# Shaping a minibinder against a DUF218 protein

The binder covers a largely helical surface of a DUF218 domain-containing protein from Pseudoalteromonas, where nonpolar side chains lie among charged residues and loops. The binder itself is a 67-residue chain with three helices. All structures and effects on binding here are computed estimates, untested by experiment.

Target: MEFTNKDVLILLGCTNDDSGVLSSLAKERADKAIEVLSKHQIRCVLTGGFGAHFNVTTTPHYEYMRRYIESQLTQPLHFVQGISSANTFEDAQKTSALLNDLDYNNAYVITSDFHAARVGMLFELFCNKRVRLITSITKKNARELIELMQHEVNAIAYAAELNNL

Starting binder: MKLLSGMSPEERAEYAQEVARSGDVVKIVRFALEISYEVMVANGFDEEETRRVVERVFEEFLERYGR

Co-folded model of the target and the binder:
Amino acid sequence: MEFTNKDVLILLGCTNDDSGVLSSLAKERADKAIEVLSKHQIRCVLTGGFGAHFNVTTTPHYEYMRRYIESQLTQPLHFVQGISSANTFEDAQKTSALLNDLDYNNAYVITSDFHAARVGMLFELFCNKRVRLITSITKKNARELIELMQHEVNAIAYAAELNNL
Amino acid sequence: MKLLSGMSPEERAEYAQEVARSGDVVKIVRFALEISYEVMVANGFDEEETRRVVERVFEEFLERYGR
């Protein structure tokens, strides 16, 4: 995978605990971003603000992600902006608004493997240019994966209804 | 279906974008479930049992989507 200095990497946030410690999903996504950022100088946008079920602290989720990534990189992160989003729908909507006004060649969106279809759908709704997905590998037990799968289906159906699909 | 298991990461990313562009909610849900199948099998779950769970979730979606 080759990147240019006119590309942009977008890391979608997930959850953190009350102490700001990243969830396993958030860390898996961040580690994928670190894999890319350690080999390439690419501009980076991080998402995730506040919400009752993902970040109840006074620091936006993207800042915890930023701190984790910076602690792992040997070179400075080219941080463009944090997006204070409340959910995946706002991730796509607000990030696309930024991208639609940005001069870039390709936008690469990092998310979890199980989440790819919904993220692709949401960015297609709002972003003028197509994004390219990069996925992190999810490690979870059966109960957790079934719950995530069911949530994805319900959320896709809901988003489709709201956008007359 | 072995579509996703036979694809490279680049091929899967291209297919994901084709599915998203279709605007076909049923196709998008099916793709999400195919990914979930692969994720569960990669986590060591039995293929036959995983297929049954995924098919049940898809069937339930189709019943609700038509209401």

Each mutant is compared with the parent, the best design so far. Residues numbered above 100 are the target's; the others are the binder's unless stated.

## 1. R21->Y, I28->V, R64->L

With R21->Y, I28->V and R64->L, the binder ends up binding far worse in the prediction. In the parent, R21 rests against E124, I28 meets M121 and I156, and R64 hydrogen-bonds to N154. The mutant cannot be placed reliably on the target, and no edit can be singled out.

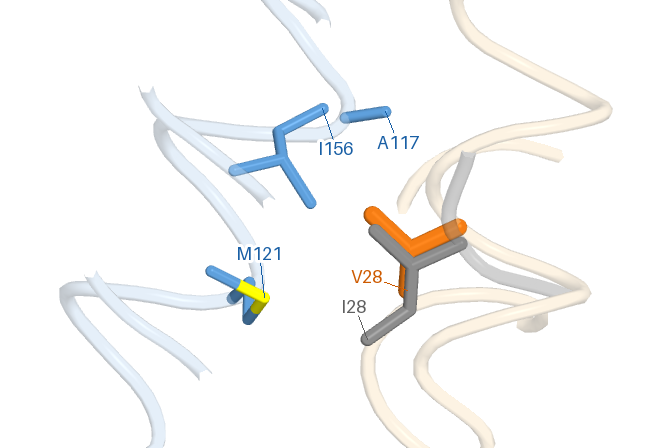
I28->V beside A117, M121 and I156, with the old side chain gray, the new one orange and target residues blue. Here and below, any dashes link polar atoms that lie close in one sampled model; the description keeps to bonds found in a majority of the models.

## 2. Y65->M

Y65->M is expected to leave binding about as is. This third-helix tyrosine only grazes L165, and methionine finds no lasting partner, so the ring seems to contribute little.

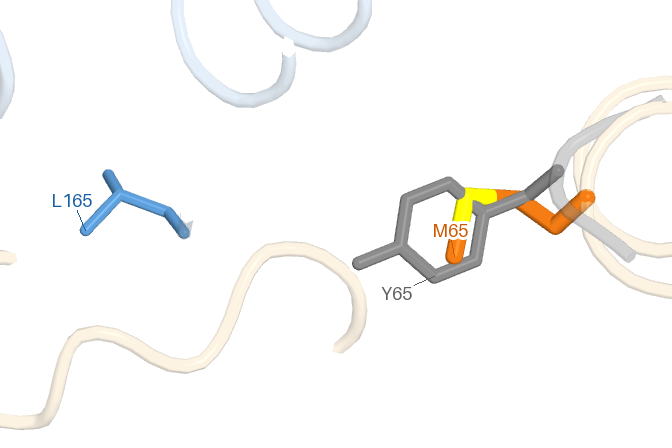
Y65->M near target L165.

## 3. I28->L

The predicted affinity conferred by I28->L roughly equals the parent's. Leucine keeps this second-helix position against M121 and I156, suggesting that either hydrophobic shape suits it.

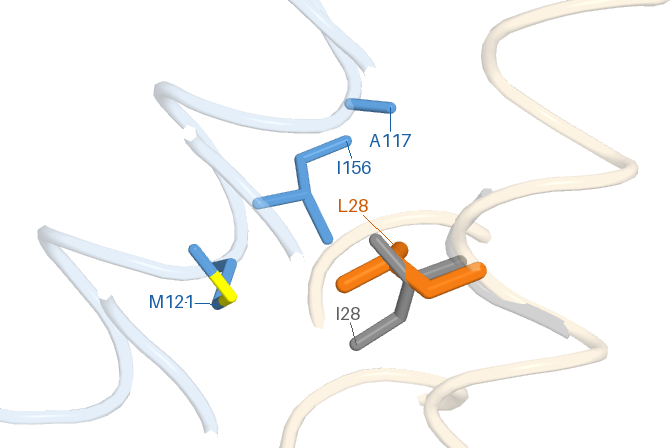
I28->L with target A117, M121 and I156.

## 4. F61->Y

As for F61->Y, modelled binding stays about the same. Either ring lies against V153 and A157 from the third helix. The added hydroxyl finds no target partner, and nearby R64 loses its hydrogen bond to N154 without apparent cost.

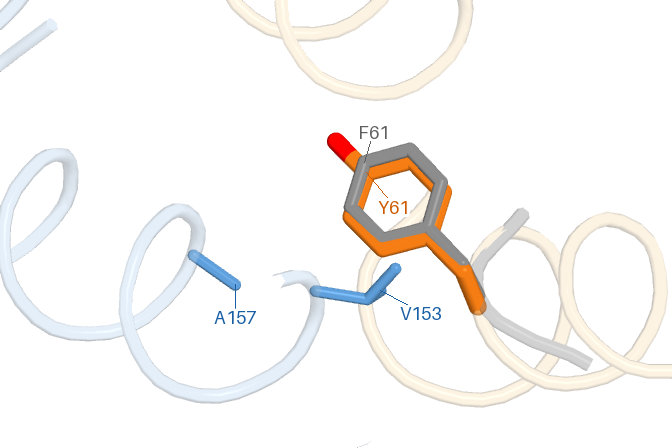
F61->Y with target V153 and A157.

## 5. F31->A

F31->A is expected to improve binding, and this mutant becomes the parent. The second-helix phenylalanine leans on A117, whereas alanine makes no persistent contact. P9 now reaches I137, and R21 leaves E124. Removing the bulky ring may let the binder settle more comfortably, though the contacts do not establish this.

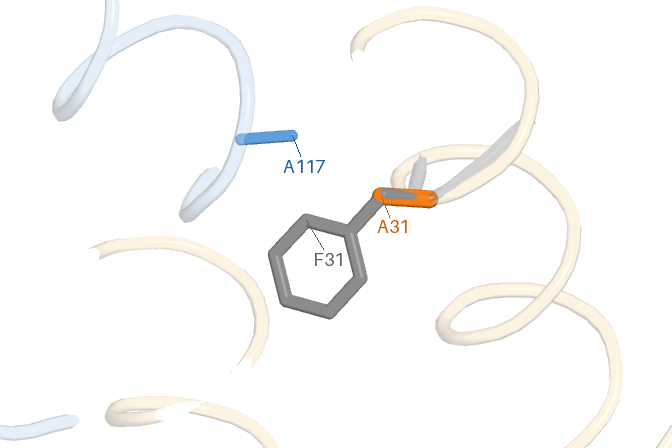
F31->A beside target A117.

## 6. A32->S

The computed affinity conferred by A32->S about matches the parent's. Alanine brushes A117 and I156 from the second helix; serine also skims F114 and E152. A small polar group apparently fits but adds little.

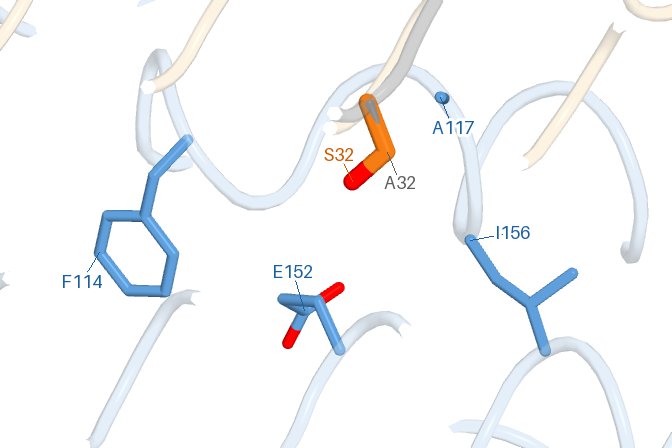
A32->S among target F114, A117, E152 and I156.

## 7. V29->A, A32->S, V53->E

With V29->A, A32->S and V53->E, predicted binding is about as before, so the parent stays. Alanine loosens position 29's hold on V153 and I156, serine again makes only light contact, and glutamate keeps third-helix position 53 against I146. New packing elsewhere, including M40 against M149, may compensate for the smaller residue at 29.

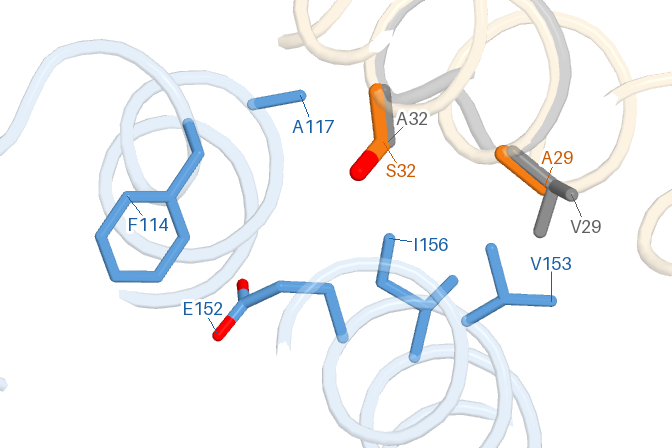
A32->S and V29->A with target F114, A117, E152, V153 and I156.

## 8. A13->R, I28->D, E60->P

Together, A13->R, I28->D and E60->P are expected to weaken binding greatly, and no dependable bound arrangement emerges. In the parent, A13 sits against L133, I28 nestles among A117, M121 and I156, and E60 grazes Q150. Arginine could crowd the first helix, aspartate would put charge in a nonpolar patch, and proline could disrupt the third helix. Their effects cannot be separated.

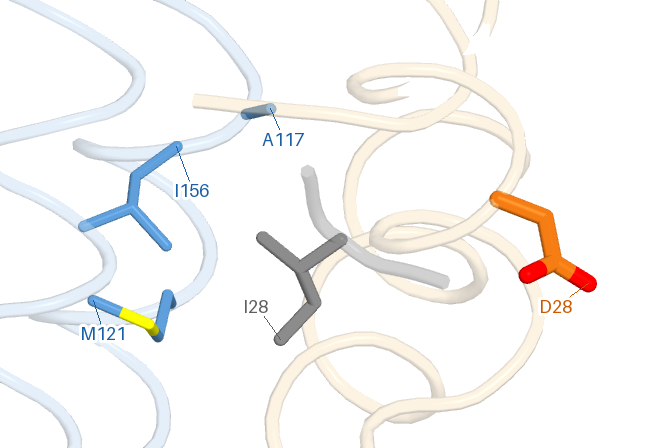
I28->D, overlaid on the parent's pose, with target A117, M121 and I156.

## 9. R21->A, I35->L, V53->E

The predicted affinity conferred by R21->A, I35->L and V53->E exceeds the parent's, and all three edits carry forward. Alanine removes a first-helix positive charge beside R130, plausibly easing repulsion, while Q17 gains a hydrogen bond to E124. L35 lightly meets D113, A116 and A117, and E53 sits more loosely against I146 than valine does. The credit belongs to the combination.

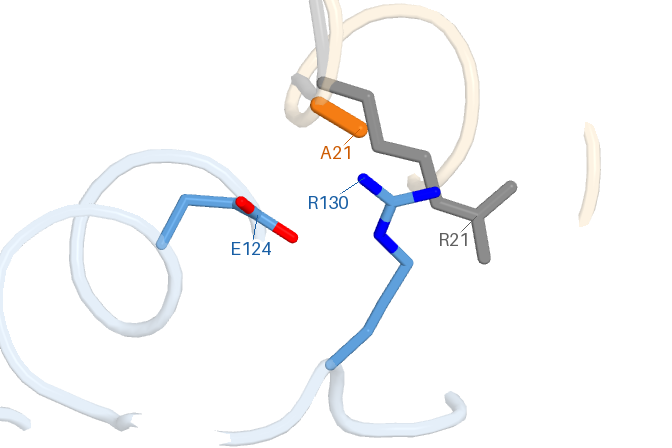
R21->A near target E124 and R130.

## 10. Q17->F

As for Q17->F, the binder ends up binding worse in the model. Glutamine hydrogen-bonds to E124 and lies along R130 and L133. Phenylalanine contacts R130 and V131 but cannot supply that bond, which probably explains the decline.

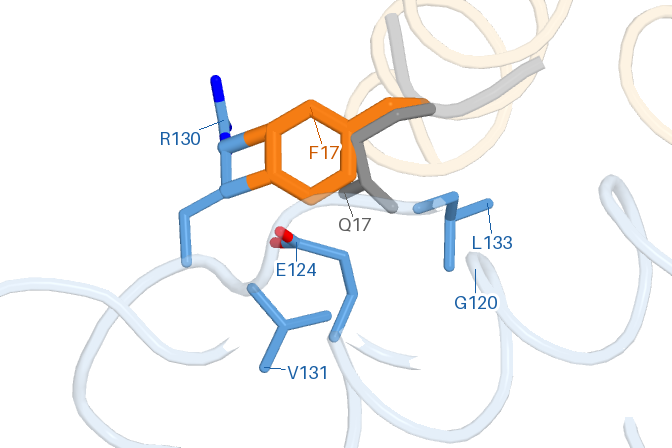
Q17->F among target G120, E124, R130, V131 and L133.

## 11. P9->R, E53->M, V57->H

P9->R, E53->M and V57->H together are expected to weaken binding sharply. Where proline skims T135, arginine reaches I137 but brings its charge near the target's K32. M53 settles against I146. H57 keeps M149 and hydrogen-bonds to Q150, but gives up valine's contact with V153. Repulsion or lost nonpolar packing could be responsible; neither is isolated.

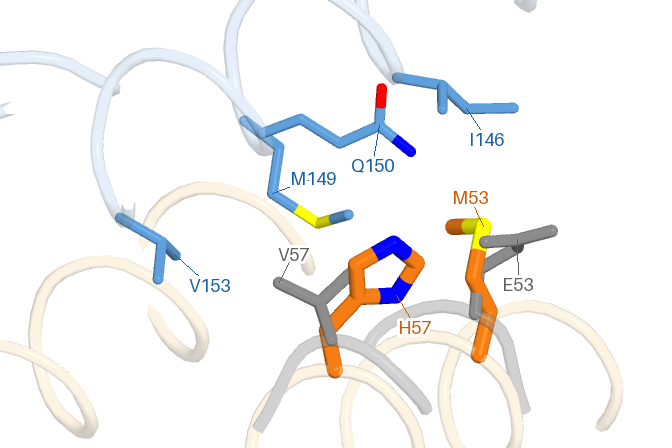
V57->H and E53->M with target I146, M149, Q150 and V153.

## 12. Y65->M

The modelled affinity conferred by Y65->M is level with the parent's. In this parent, tyrosine hydrogen-bonds to the backbone of L165. Methionine gives that up, so the bond appears dispensable.

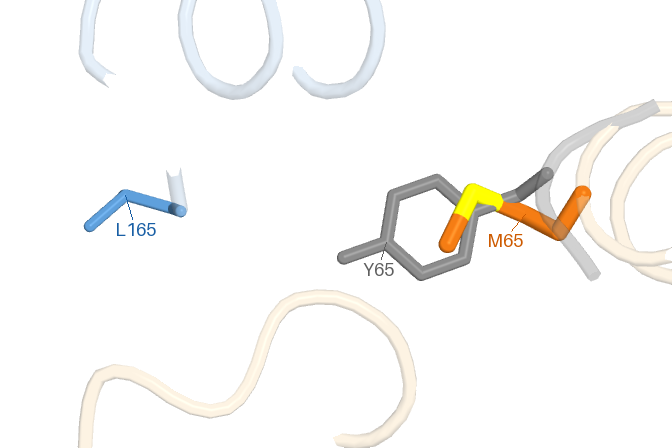
Y65->M beside target L165.

## 13. E53->W

As for E53->W, computed binding hardly changes. Tryptophan presses against I146 and M149, which glutamate only brushes, but L33 loses M149. The ring may simply trade one contact for another.

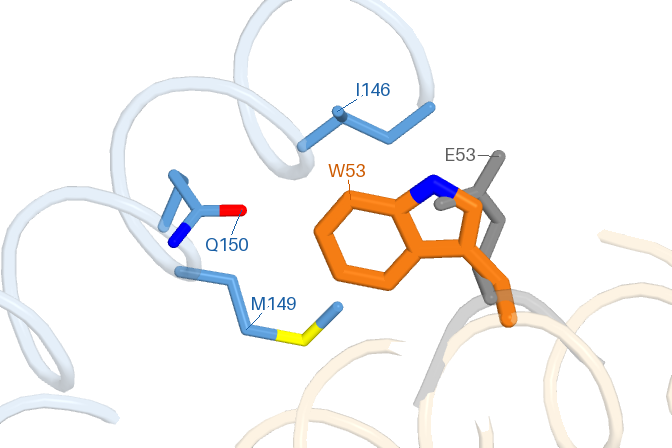
E53->W with target I146, M149 and Q150.

## 14. A32->S

A32->S is expected to leave this parent's binding essentially unchanged. Both residues lightly touch F114, A117 and I156, and serine's slight approach to E152 brings no evident benefit.

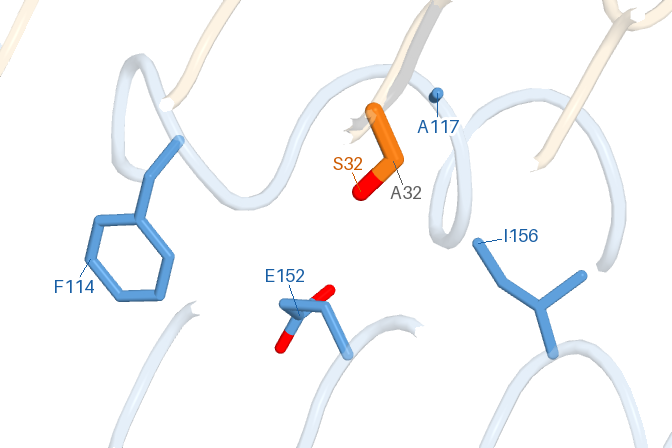
A32->S beside target F114, A117, E152 and I156.

## 15. S5->K, V29->A, M40->L

The predicted affinity conferred by S5->K, V29->A and M40->L is close to the parent's, and none is kept. Loop position 5 stays uninvolved, and A29 again eases away from V153 and I156. On the second helix, L40 keeps L145 and exchanges M149 for A142 and I146, preserving a nonpolar contact surface.

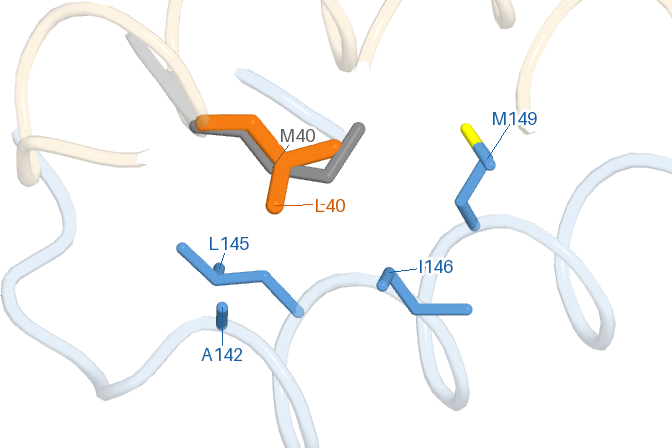
M40->L with target A142, L145, I146 and M149.

## 16. N43->D

As for N43->D, the binder is predicted to bind worse. At the end of the second helix, asparagine hydrogen-bonds to the backbone of T138 and K140. Aspartate retains the K140 bond and contact with L145 but loses T138, probably because a carboxylate can accept hydrogen bonds but cannot donate them as an amide does.

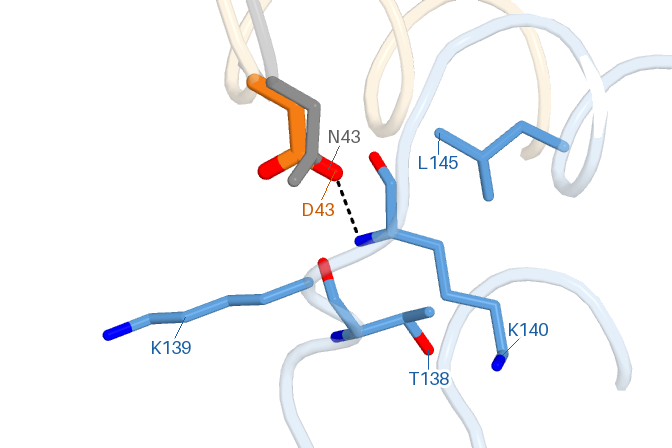
N43->D with target T138, K139, K140 and L145.

## 17. T50->A

T50->A is expected to make little difference to binding. Neither side chain at this third-helix position engages the target consistently.

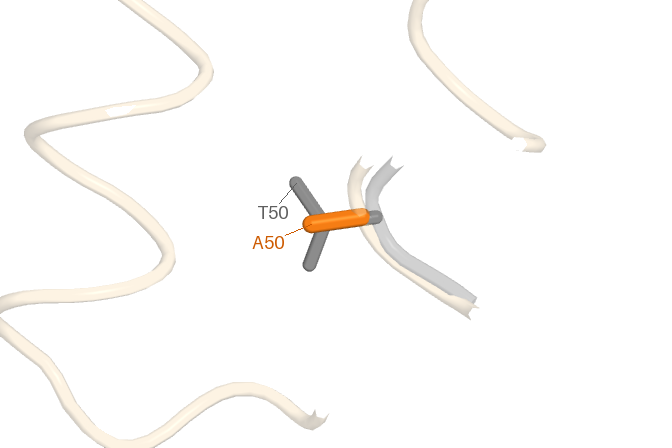
T50->A, with no target residue close enough to draw.

## 18. A13->I, I28->V, E53->D

The computed affinity conferred by A13->I, I28->V and E53->D falls far below the parent's. I13 reaches T135 as well as L133, V28 keeps M121 and I156 but loses A117, and D53 lies against I146. Along the first helix, A16 leaves A116, A20 leaves G120, and Q17 loses its bond to E124. Extra bulk at 13 may displace this helix, but the other edits could contribute.

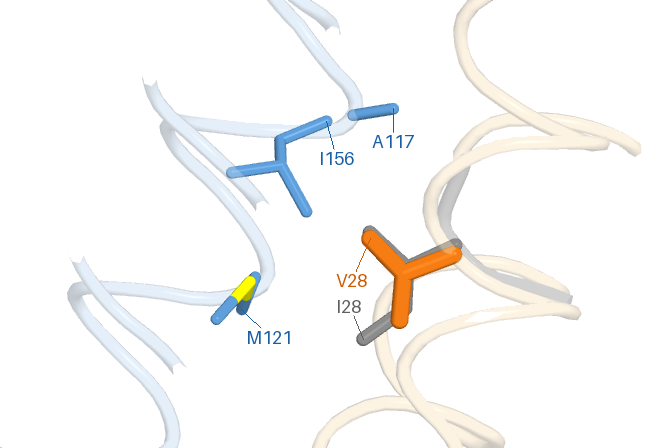
I28->V with target A117, M121 and I156.

## What this target wants

The best design is mutant 9, which carries R21->A, F31->A, I35->L and V53->E. It is predicted to bind better than the starting design, with a confidently modelled interface.

Final binder: MKLLSGMSPEERAEYAQEVAASGDVVKIVRAALELSYEVMVANGFDEEETRREVERVFEEFLERYGR

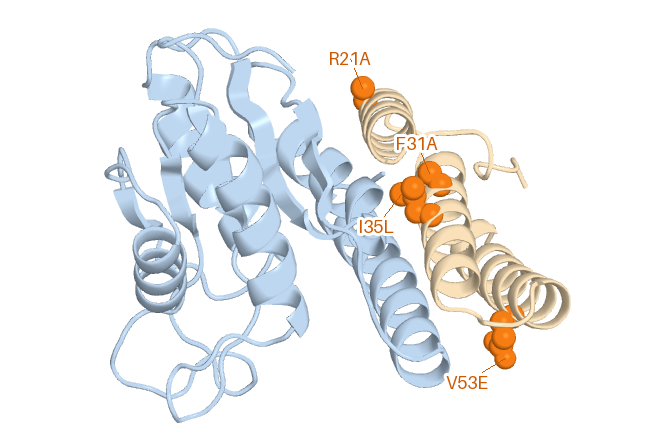
The final complex, with the target pale blue, the binder pale orange and side chains that differ from the start as orange spheres.

The predictions favor a hydrophobic face on the second and third helices. I28 covers A117, M121 and I156, with leucine an acceptable substitute in the starting design. V25, L33, V39, M40, V57 and F61 extend the nonpolar surface over L145, M149, V153, A157 and A160.

They also favor amides at two polar anchors: Q17 for E124, and N43 for the backbone of T138 and K140. Alanine is preferred to phenylalanine at 31, and small residues at 13, 16 and 20 accompany the first helix's close fit. Positions 32, 50, 53 and 65 accept some variation.

The clearest changes to avoid are a phenylalanine at 17 and an aspartate at 43. Evidence from combined edits also suggests caution with bulk at 13, valine or aspartate at 28, proline within the third helix, histidine at 57, and positive charge near the target's K32 or R130.